Substitutions in a nanobody designed against KdsC

The target was 3-deoxy-D-manno-octulosonate 8-phosphate phosphatase KdsC from Deferribacterales.

Target sequence: MIKYIFLDVDGVLTDGAIIYSEKHGEIKNFHVRDGLGIKLAQKLGYELFILTGRDSKVTEFRCLELGIENIYQGLSDKVAEYEKIKSRYGFIDEDAAYIGDDINDIALLKKVGFSATVSDAPEYVKDVVDMVVPIEGGKGAVRYFIEEIIKRNGQWEKVLDIY

Starting nanobody, numbered sequentially along the chain: QVQLQESGGGLVQAGGSLRLSCAVSGSIFSFLRVGWYRQAPGKQREFVASIFPSGRTRYRDSVKGRFTISRDNAKNTVYLQMNSLKPEDTAVYYCNALLPATRETGGSVDYWGQGTQVTVSS

Predicted structure:
Amino acid sequence: MIKYIFLDVDGVLTDGAIIYSEKHGEIKNFHVRDGLGIKLAQKLGYELFILTGRDSKVTEFRCLELGIENIYQGLSDKVAEYEKIKSRYGFIDEDAAYIGDDINDIALLKKVGFSATVSDAPEYVKDVVDMVVPIEGGKGAVRYFIEEIIKRNGQWEKVLDIY
Amino acid sequence: QVQLQESGGGLVQAGGSLRLSCAVSGSIFSFLRVGWYRQAPGKQREFVASIFPSGRTRYRDSVKGRFTISRDNAKNTVYLQMNSLKPEDTAVYYCNALLPATRETGGSVDYWGQGTQVTVSS
């Protein structure tokens, strides 16, 4: 049963655009529907994790705003970090889900018990996942991914009782 | 090199209290996220609580309000105060210290203690 949900940031929680401001540095646009989905999953007892190769204060701010404190940035090898987290929490791959969008995610997408990508991901990423979310990155794709996990675990009735 | 030594475990009646300590050797204590994990026989290890260098804390929902994690930077020690203990809290408790990833390291570094037994009887 999936209990550990791993999220990529750029191209998944965001649309993957790199936006720079001379005054404010990097800008990222997140989607409010993903935010509610993340909070809902946490209320239902799922553990949420961020795995990203970039190191961004904006990402940290957004994650903390949503109550995600398992933030792993600056990663050169997402599988290596996932294995450390797995050992720390003592779960197996079948307990974990991951959504990623690019070539550097393929190794982890093949490893987790439930893998997904976004609709605007390259075909070679879509070919290796369990589910292609019918929503582009940054447009609510993570909300869809979370709801599908909750439904597959038979917990959707609990969602309707909360709200 | 960072080494962790847990202490304070033992046998306690349900409703009682224990305080676990994790002494952390080395000069980088102030940069570490330190946490407690527990494992009961035949079960997966599970997160209990953590404290960040900033002092921010996290708790597993089942212990929230009963357990308090704190750090003493002068003594390089992290404490877990466990109140209102229940039989289901029985486990080996492990201290973990995490040095966050940087662009140069590309990944986090974990340090683990050897564990301390907590047993809660009814």
């Amino acid at each position: 049963m999936i209990k550990y949900i791993f999220l990529d940031v750029d191209g998944v929680l965001t649309d993957g655009a790199i936006i720079y401001s001379e005054k404010h540095g990097e800008i990222k646009n997140f989607h409010v529907r993903d935010g509610l989905g993340i909070k809902l999953a946490q209320k239902l007892g799922y553990e949420l994790f961020i795995l990203t190769g970039r190191d961004s204060k904006v990402t940290e701010f957004r994650c903390l705003e949503l109550g995600i404190e398992n933030i792993y940035q600056g990663l050169s090898d997402k599988v290596a970090e996932y294995e450390k987290i797995k050992s720390r929490y003592g779960f197996i791959d079948e307990d974990a889900a991951y959504i990623g969008d690019d070539i550097n995610d393929i190794a982890l997408l093949k490893k987790v018990g439930f893998s997904a990508t976004v609709s605007d991901a390259p075909e070679y990423v879509k070919d290796v996942v369990d589910m292609v979310v019918p929503i582009e990155g940054g447009k609510g794709a993570v909300r869809y991914f979370i709801e599908e996990i909750i439904k597959r675990n038979g917990q959707w009735e609990k969602v309707l009782d909360i709200y | 090199q960072v080494q962790l030594q847990e202490s304070g475990g033992g046998l306690v009646q349900a409703g009682g209290s224990l305080r676990l300590s994790c002494a952390v050797s080395g000069s980088i204590f102030s940069f570490l996220r330190v946490g407690w994990y527990r494992q009961a026989p035949g079960k997966q290890r599970e997160f209990v609580a953590s404290i960040f260098p900033s002092g921010r804390t996290r708790y597993r929902d089942s212990v929230k309000g009963r357990f308090t994690i704190s750090r003493d930077n002068a003594k390089n020690t992290v404490y877990l105060q466990m109140n209102s203990l229940k039989p289901e809290d029985t486990a080996v408790y492990y201290c973990n210290a995490l040095l966050p990833a940087t662009r140069e390291t590309g990944g986090s570094v974990d340090y683990w203690g050897q564990g301390t037994q907590v047993t809660v009887s009814s």

All structures and binding outcomes here were predicted by computer, not measured.

Trial 1. The binder received F52→L in CDR2 and G106→S in CDR3. F52 had rested against target E69, while G106 had hydrogen-bonded to target S76, including a backbone-to-backbone bond. The resulting complex was predicted to be much looser than with the parent sequence. No reliable binding pose emerged, and either substitution could have been responsible.

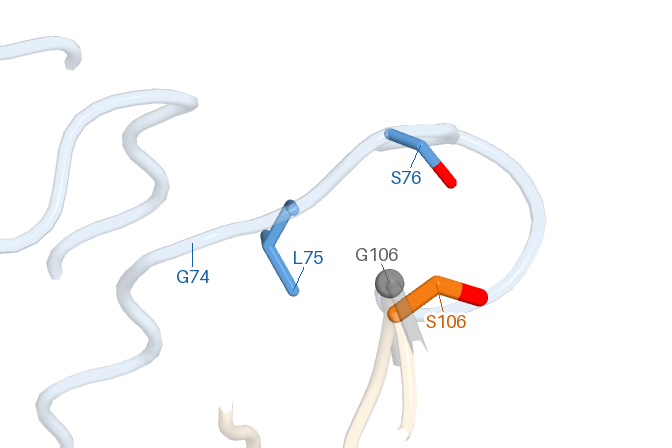
G106→S beside target G74, L75 and S76, with the old residue gray, the new one orange and the target blue. Here and below, any dashes link polar atoms that lie close in one sampled model; only those that persist from model to model count as bonds in the text.

Trial 2. G106→A was made alone, adding a methyl group where the binder's backbone had met target S76. The variant appeared in the model to fall far short of the parent sequence. It had no dependable pose. Glycine allows close backbone approaches and conformations that other residues disfavor, and this contact probably needed one or both.

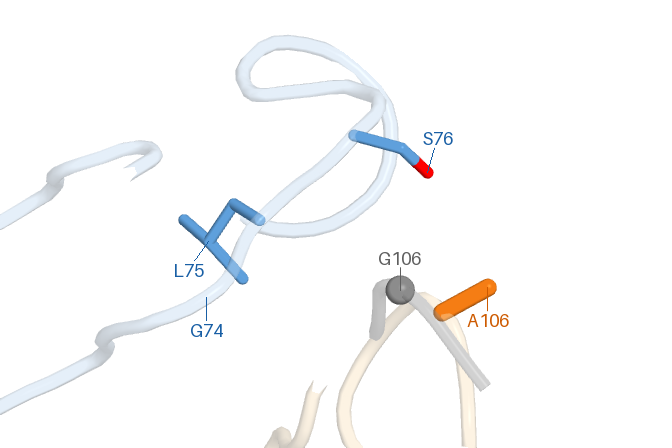
G106→A beside target G74, L75 and S76.

Trial 3. A101→Y replaced a CDR3 alanine that had grazed target Q73, G74 and L75. The substitution greatly weakened predicted affinity. The binder could not be placed with confidence, suggesting that a large aromatic ring did not fit against this stretch of the target.

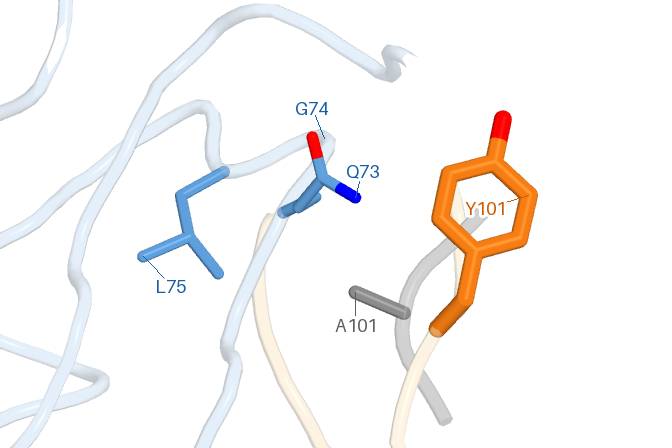
A101→Y near target Q73, G74 and L75, with the variant laid onto the parent's pose.

Trial 4. A101→P and R103→T were combined in CDR3. A101 had lightly touched target Q73, G74 and L75, and R103 had just reached target D55. The target was predicted to find this variant a tighter partner, and it became the parent sequence. P101 packed against target Y72, Q73 and L75, while T103 only brushed D55 and G74. Proline's compact ring may have filled the space and stiffened the loop, although the two substitutions were not tested apart.

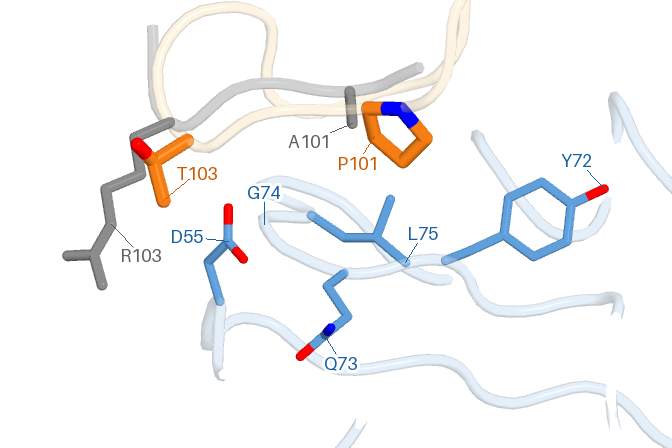
A101→P and R103→T with target D55, Y72, Q73, G74 and L75.

Trial 5. L32→N in CDR1 accompanied S108→G in CDR3. L32 had made no lasting target contact, whereas S108 had hydrogen-bonded to target E81 and K84 through its backbone and to E81 and R88 through its side chain. Predicted binding fell sharply. No credible pose remained. The likelier cause was S108→G, which removed a hydroxyl facing a charged target helix and probably loosened the loop.

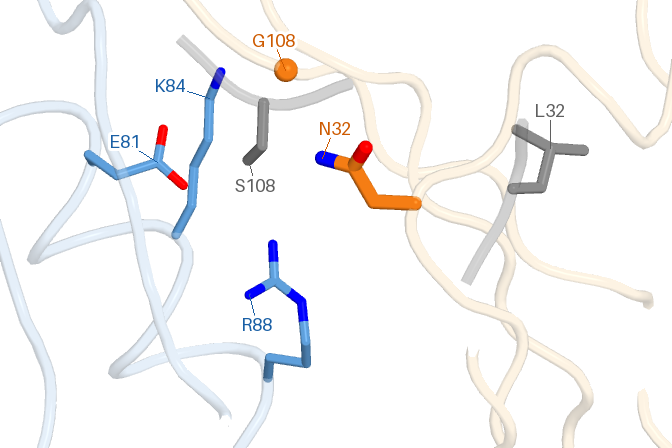
S108→G and L32→N with target E81, K84 and R88, the variant laid onto the parent's pose.

Trial 6. P101→M and D110→E lengthened two CDR3 side chains. P101 had packed against target Y72, Q73 and L75, and D110 had formed a salt bridge with target R88. The modelled complex was far looser than with the parent sequence. Its pose was uncertain. Methionine, like tyrosine, may have been too large at position 101, but the longer acid at 110 could also have contributed.

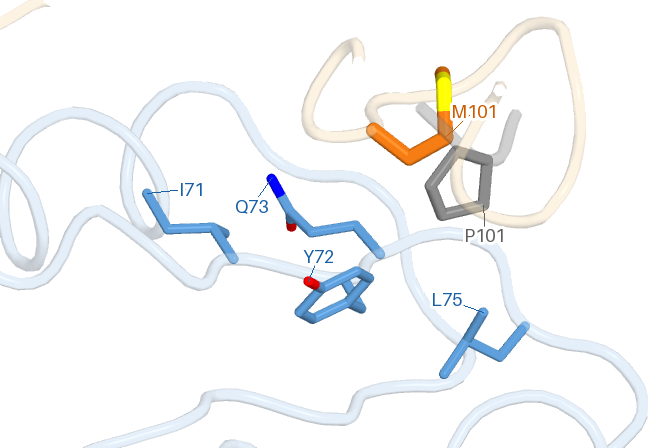
P101→M beside target I71, Y72, Q73 and L75.

Trial 7. R56→I and R58→H replaced two CDR2 arginines. R56 had skimmed target L64 and E69, and R58 had formed a salt bridge with target E47. The variant appeared to roughly match the parent sequence in predicted binding and was not retained. I56 packed against E69, while H58 packed against E47 and hydrogen-bonded to it. These contacts plausibly compensated for the lost salt bridge.

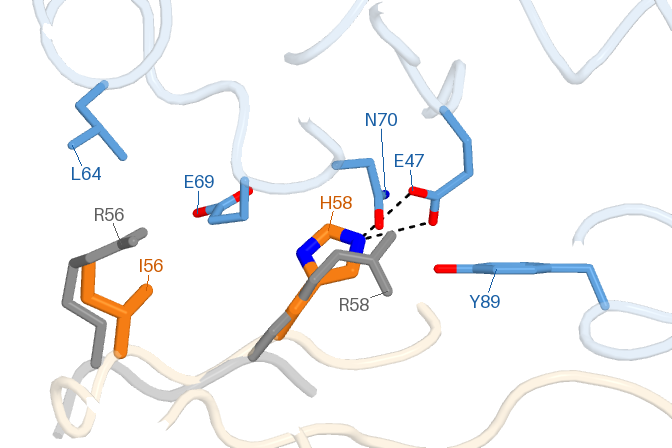
R58→H and R56→I with target E47, L64, E69, N70 and Y89.

Trial 8. R33→E reversed a charge in CDR1. R33 had hydrogen-bonded to target N70 in the parent sequence, and in the starting design it had lain close to the likewise positive target R88. The substitution improved predicted affinity and was carried forward. E33 barely reached R88, so relief of charge repulsion was a likelier explanation than a strong new bond. Other contacts rearranged: binder R56 took over the salt bridge to target E47 from R58, which now packed against target Y89, and framework Y37 lost its packing against R88.

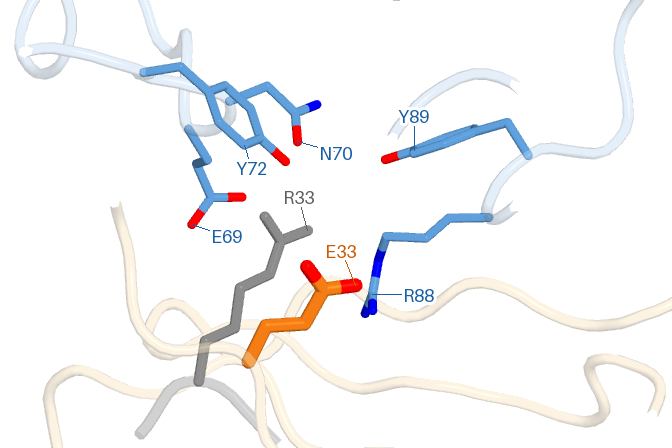
R33→E with target E69, N70, Y72, R88 and Y89.

Trial 9. F52→I and R56→I were paired in CDR2. F52 had packed against target E69 and N70, and R56 had formed salt bridges with target E47 and E69. The target was expected to find this variant a looser partner than the parent sequence. I52 made no steady contact, I56 only grazed E69, and binder S54 lost its hydrogen bond to E69. The pose shifted, restoring the R58 bridge to E47 and bringing framework Y37 and F47 against target R88 and Y89. These gains apparently could not replace an aromatic face and a positive charge beside the acidic patch.

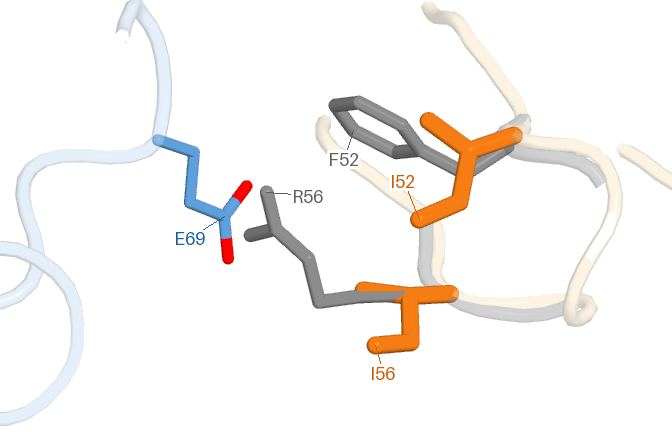
R56→I and F52→I near target E69, with the parent binder laid onto the new pose.

Trial 10. R58→F and P101→Y introduced aromatic rings into CDR2 and CDR3. R58 had leaned on target Y89, and P101 on target Y72, Q73 and L75. With both in place, computed binding dropped steeply. No trustworthy pose was found. Tyrosine at 101 had been damaging alone in trial 3, so crowding there could explain the result, leaving the effect of F58 unknown.

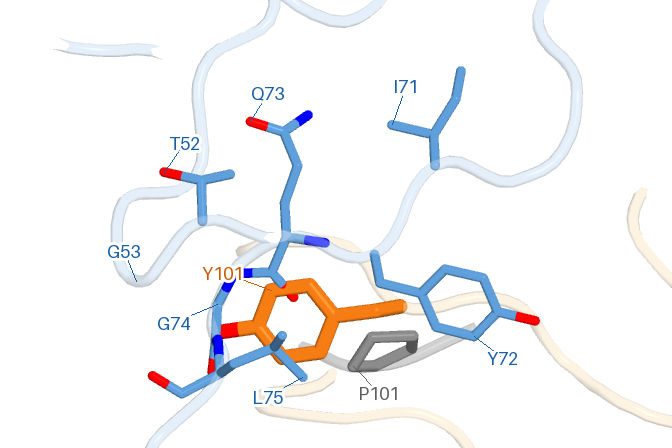
P101→Y near target Y72, Q73, G74 and L75, with the variant laid onto the parent's pose.

Trial 11. P101→A and T103→R restored two starting residues. P101 had packed against target Y72, Q73 and L75, while T103 had brushed target D55 and G74. The complex was predicted to be looser than with the parent sequence. A101 only grazed proline's three partners, although R103 hydrogen-bonded to the backbone of D55 and binder S108 gained packing against Y72. The pair from trial 4 thus remained preferable alongside E33, probably owing to proline's closer fit.

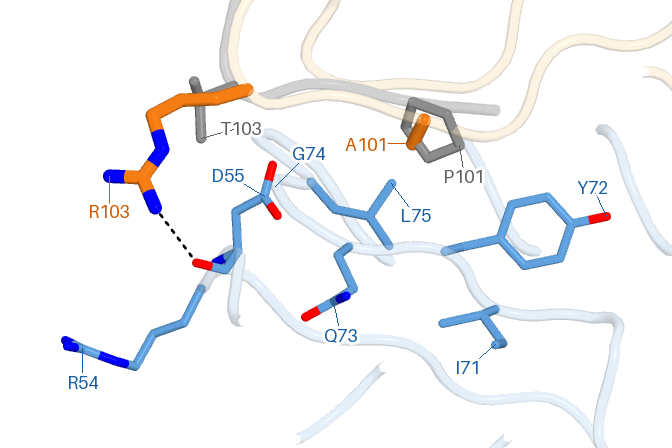
P101→A and T103→R with target D55, Y72, Q73, G74 and L75.

Trial 12. T103→L and G106→L placed two leucines in CDR3. T103 had made slight contact with target D55 and G74, and G106 had paired with the backbone of target S76. In the model, the variant greatly underperformed the parent sequence. It lacked a convincing pose. Since even alanine had been poorly tolerated at 106, leucine there was the probable cause.

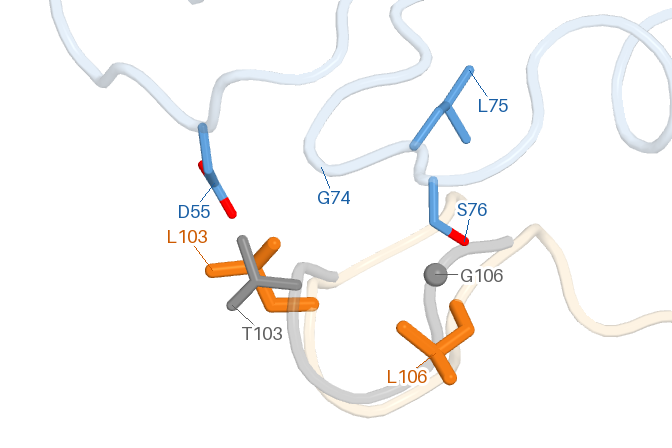
G106→L and T103→L with target D55, G74, L75 and S76.

Trial 13. S54→P in CDR2 was combined with G106→E. S54 had hydrogen-bonded to target E69, and G106 to target S76. The substitutions severely weakened predicted affinity. P54 made no lasting contact, and E106 lost S76 and barely reached target K84. In the shifted pose, binder F52, R56 and R58 lost contacts with target N70, E47 and Y89, respectively. R58 regained E47, and binder Y37 and S108 packed against target R88 and Y72, but these contacts seemingly could not offset the loss of hydrogen bonds in two loops.

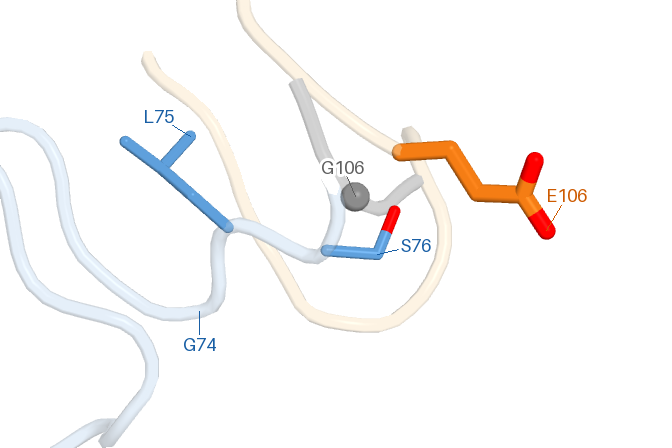
G106→E beside target G74, L75 and S76.

Trial 14. E33→Q removed a negative charge that had just reached target R88, and S54→G removed a hydroxyl that had bonded to target E69. The target was predicted to find this variant a looser partner than the parent sequence. Neither new residue held a steady contact. The bridge to target E47 passed from binder R56 back to R58, and framework Y37 and F47 packed against target R88 and Y89, much as in the starting design. The charge, the hydroxyl or both had probably supported the parent's arrangement.

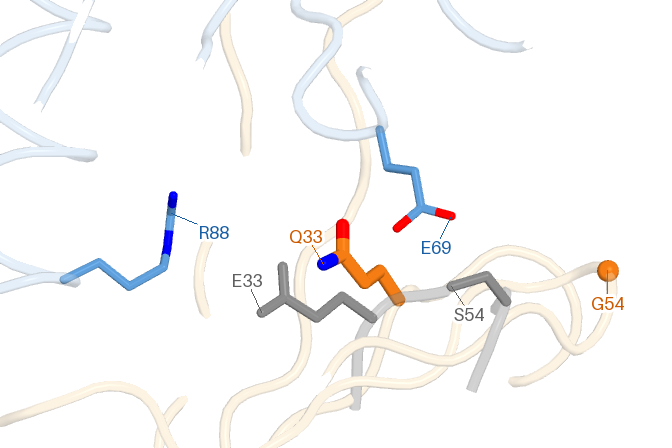
E33→Q and S54→G with target E69 and R88.

Trial 15. L32→N was paired with G107→M in CDR3. L32 had made no steady target contact, and G107 had only grazed target L75 and E81. Predicted binding rose, and both substitutions were kept. M107 packed against A80 and K84 on the target helix, while N32 lightly touched target E69, I71 and Y72. Binder S54 gained a backbone hydrogen bond to E69, and binder L98 and S108 packed against Y72. Methionine plausibly added nonpolar contact with alanine and the lysine's hydrocarbon stem, though its contribution was not isolated. The tolerance of N32 here also pointed to S108→G as the cause of the loss in trial 5.

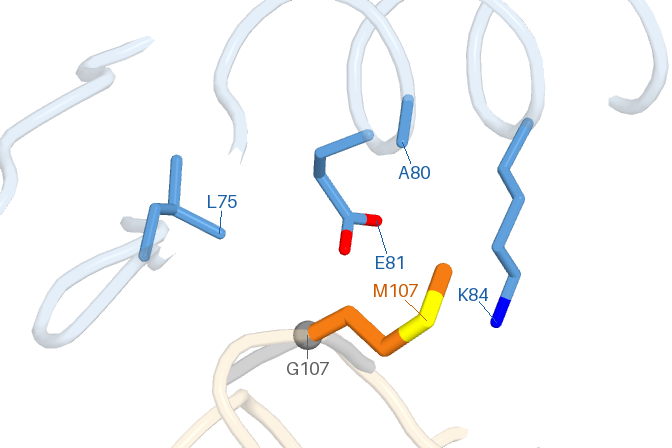
G107→M beside target L75, A80, E81 and K84.

This variant was the best overall. It carried L32→N, R33→E, A101→P, R103→T and G107→M, had a confidently modelled interface, and was predicted to bind far better than the starting design.

Final sequence: QVQLQESGGGLVQAGGSLRLSCAVSGSIFSFNEVGWYRQAPGKQREFVASIFPSGRTRYRDSVKGRFTISRDNAKNTVYLQMNSLKPEDTAVYYCNALLPPTTETGMSVDYWGQGTQVTVSS

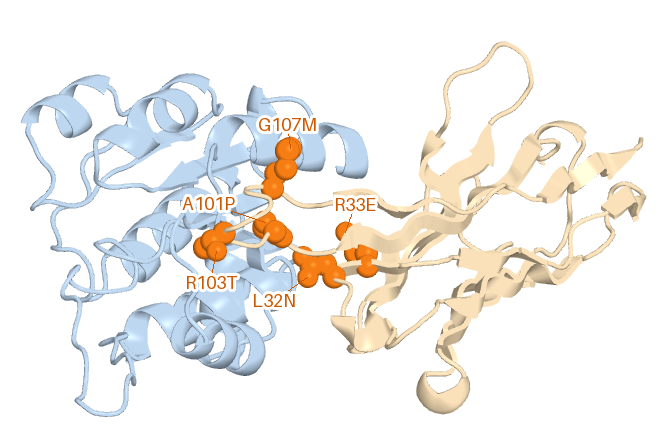
The final complex, with the target pale blue, the binder pale orange and the side chains that differ from the start as orange spheres.

The predictions favored a CDR3 fitted closely to the target from Y72 to R88. Binder position 106 called for glycine, pairing with the backbone of target S76, and position 101 for a compact proline against target Y72, Q73 and L75, with L98 also covering Y72. Along the target helix, the preferred design placed nonpolar M107 against A80 and K84, hydroxyl-bearing S108 against E81 and K84, and acidic D110 in a salt bridge with K84.

In CDR2, the predictions favored aromatic F52 against target E69 and N70, a hydrogen-bonding serine at 54 for E69, and an arginine or other hydrogen-bond donor for target E47, with binder R58 resting on target Y89. Much of this support came from paired substitutions. The single substitutions gave the clearest guidance on what to avoid: even a small side chain at binder position 106, a bulky ring at 101, and a positive charge at 33, where glutamate was preferred near target R88.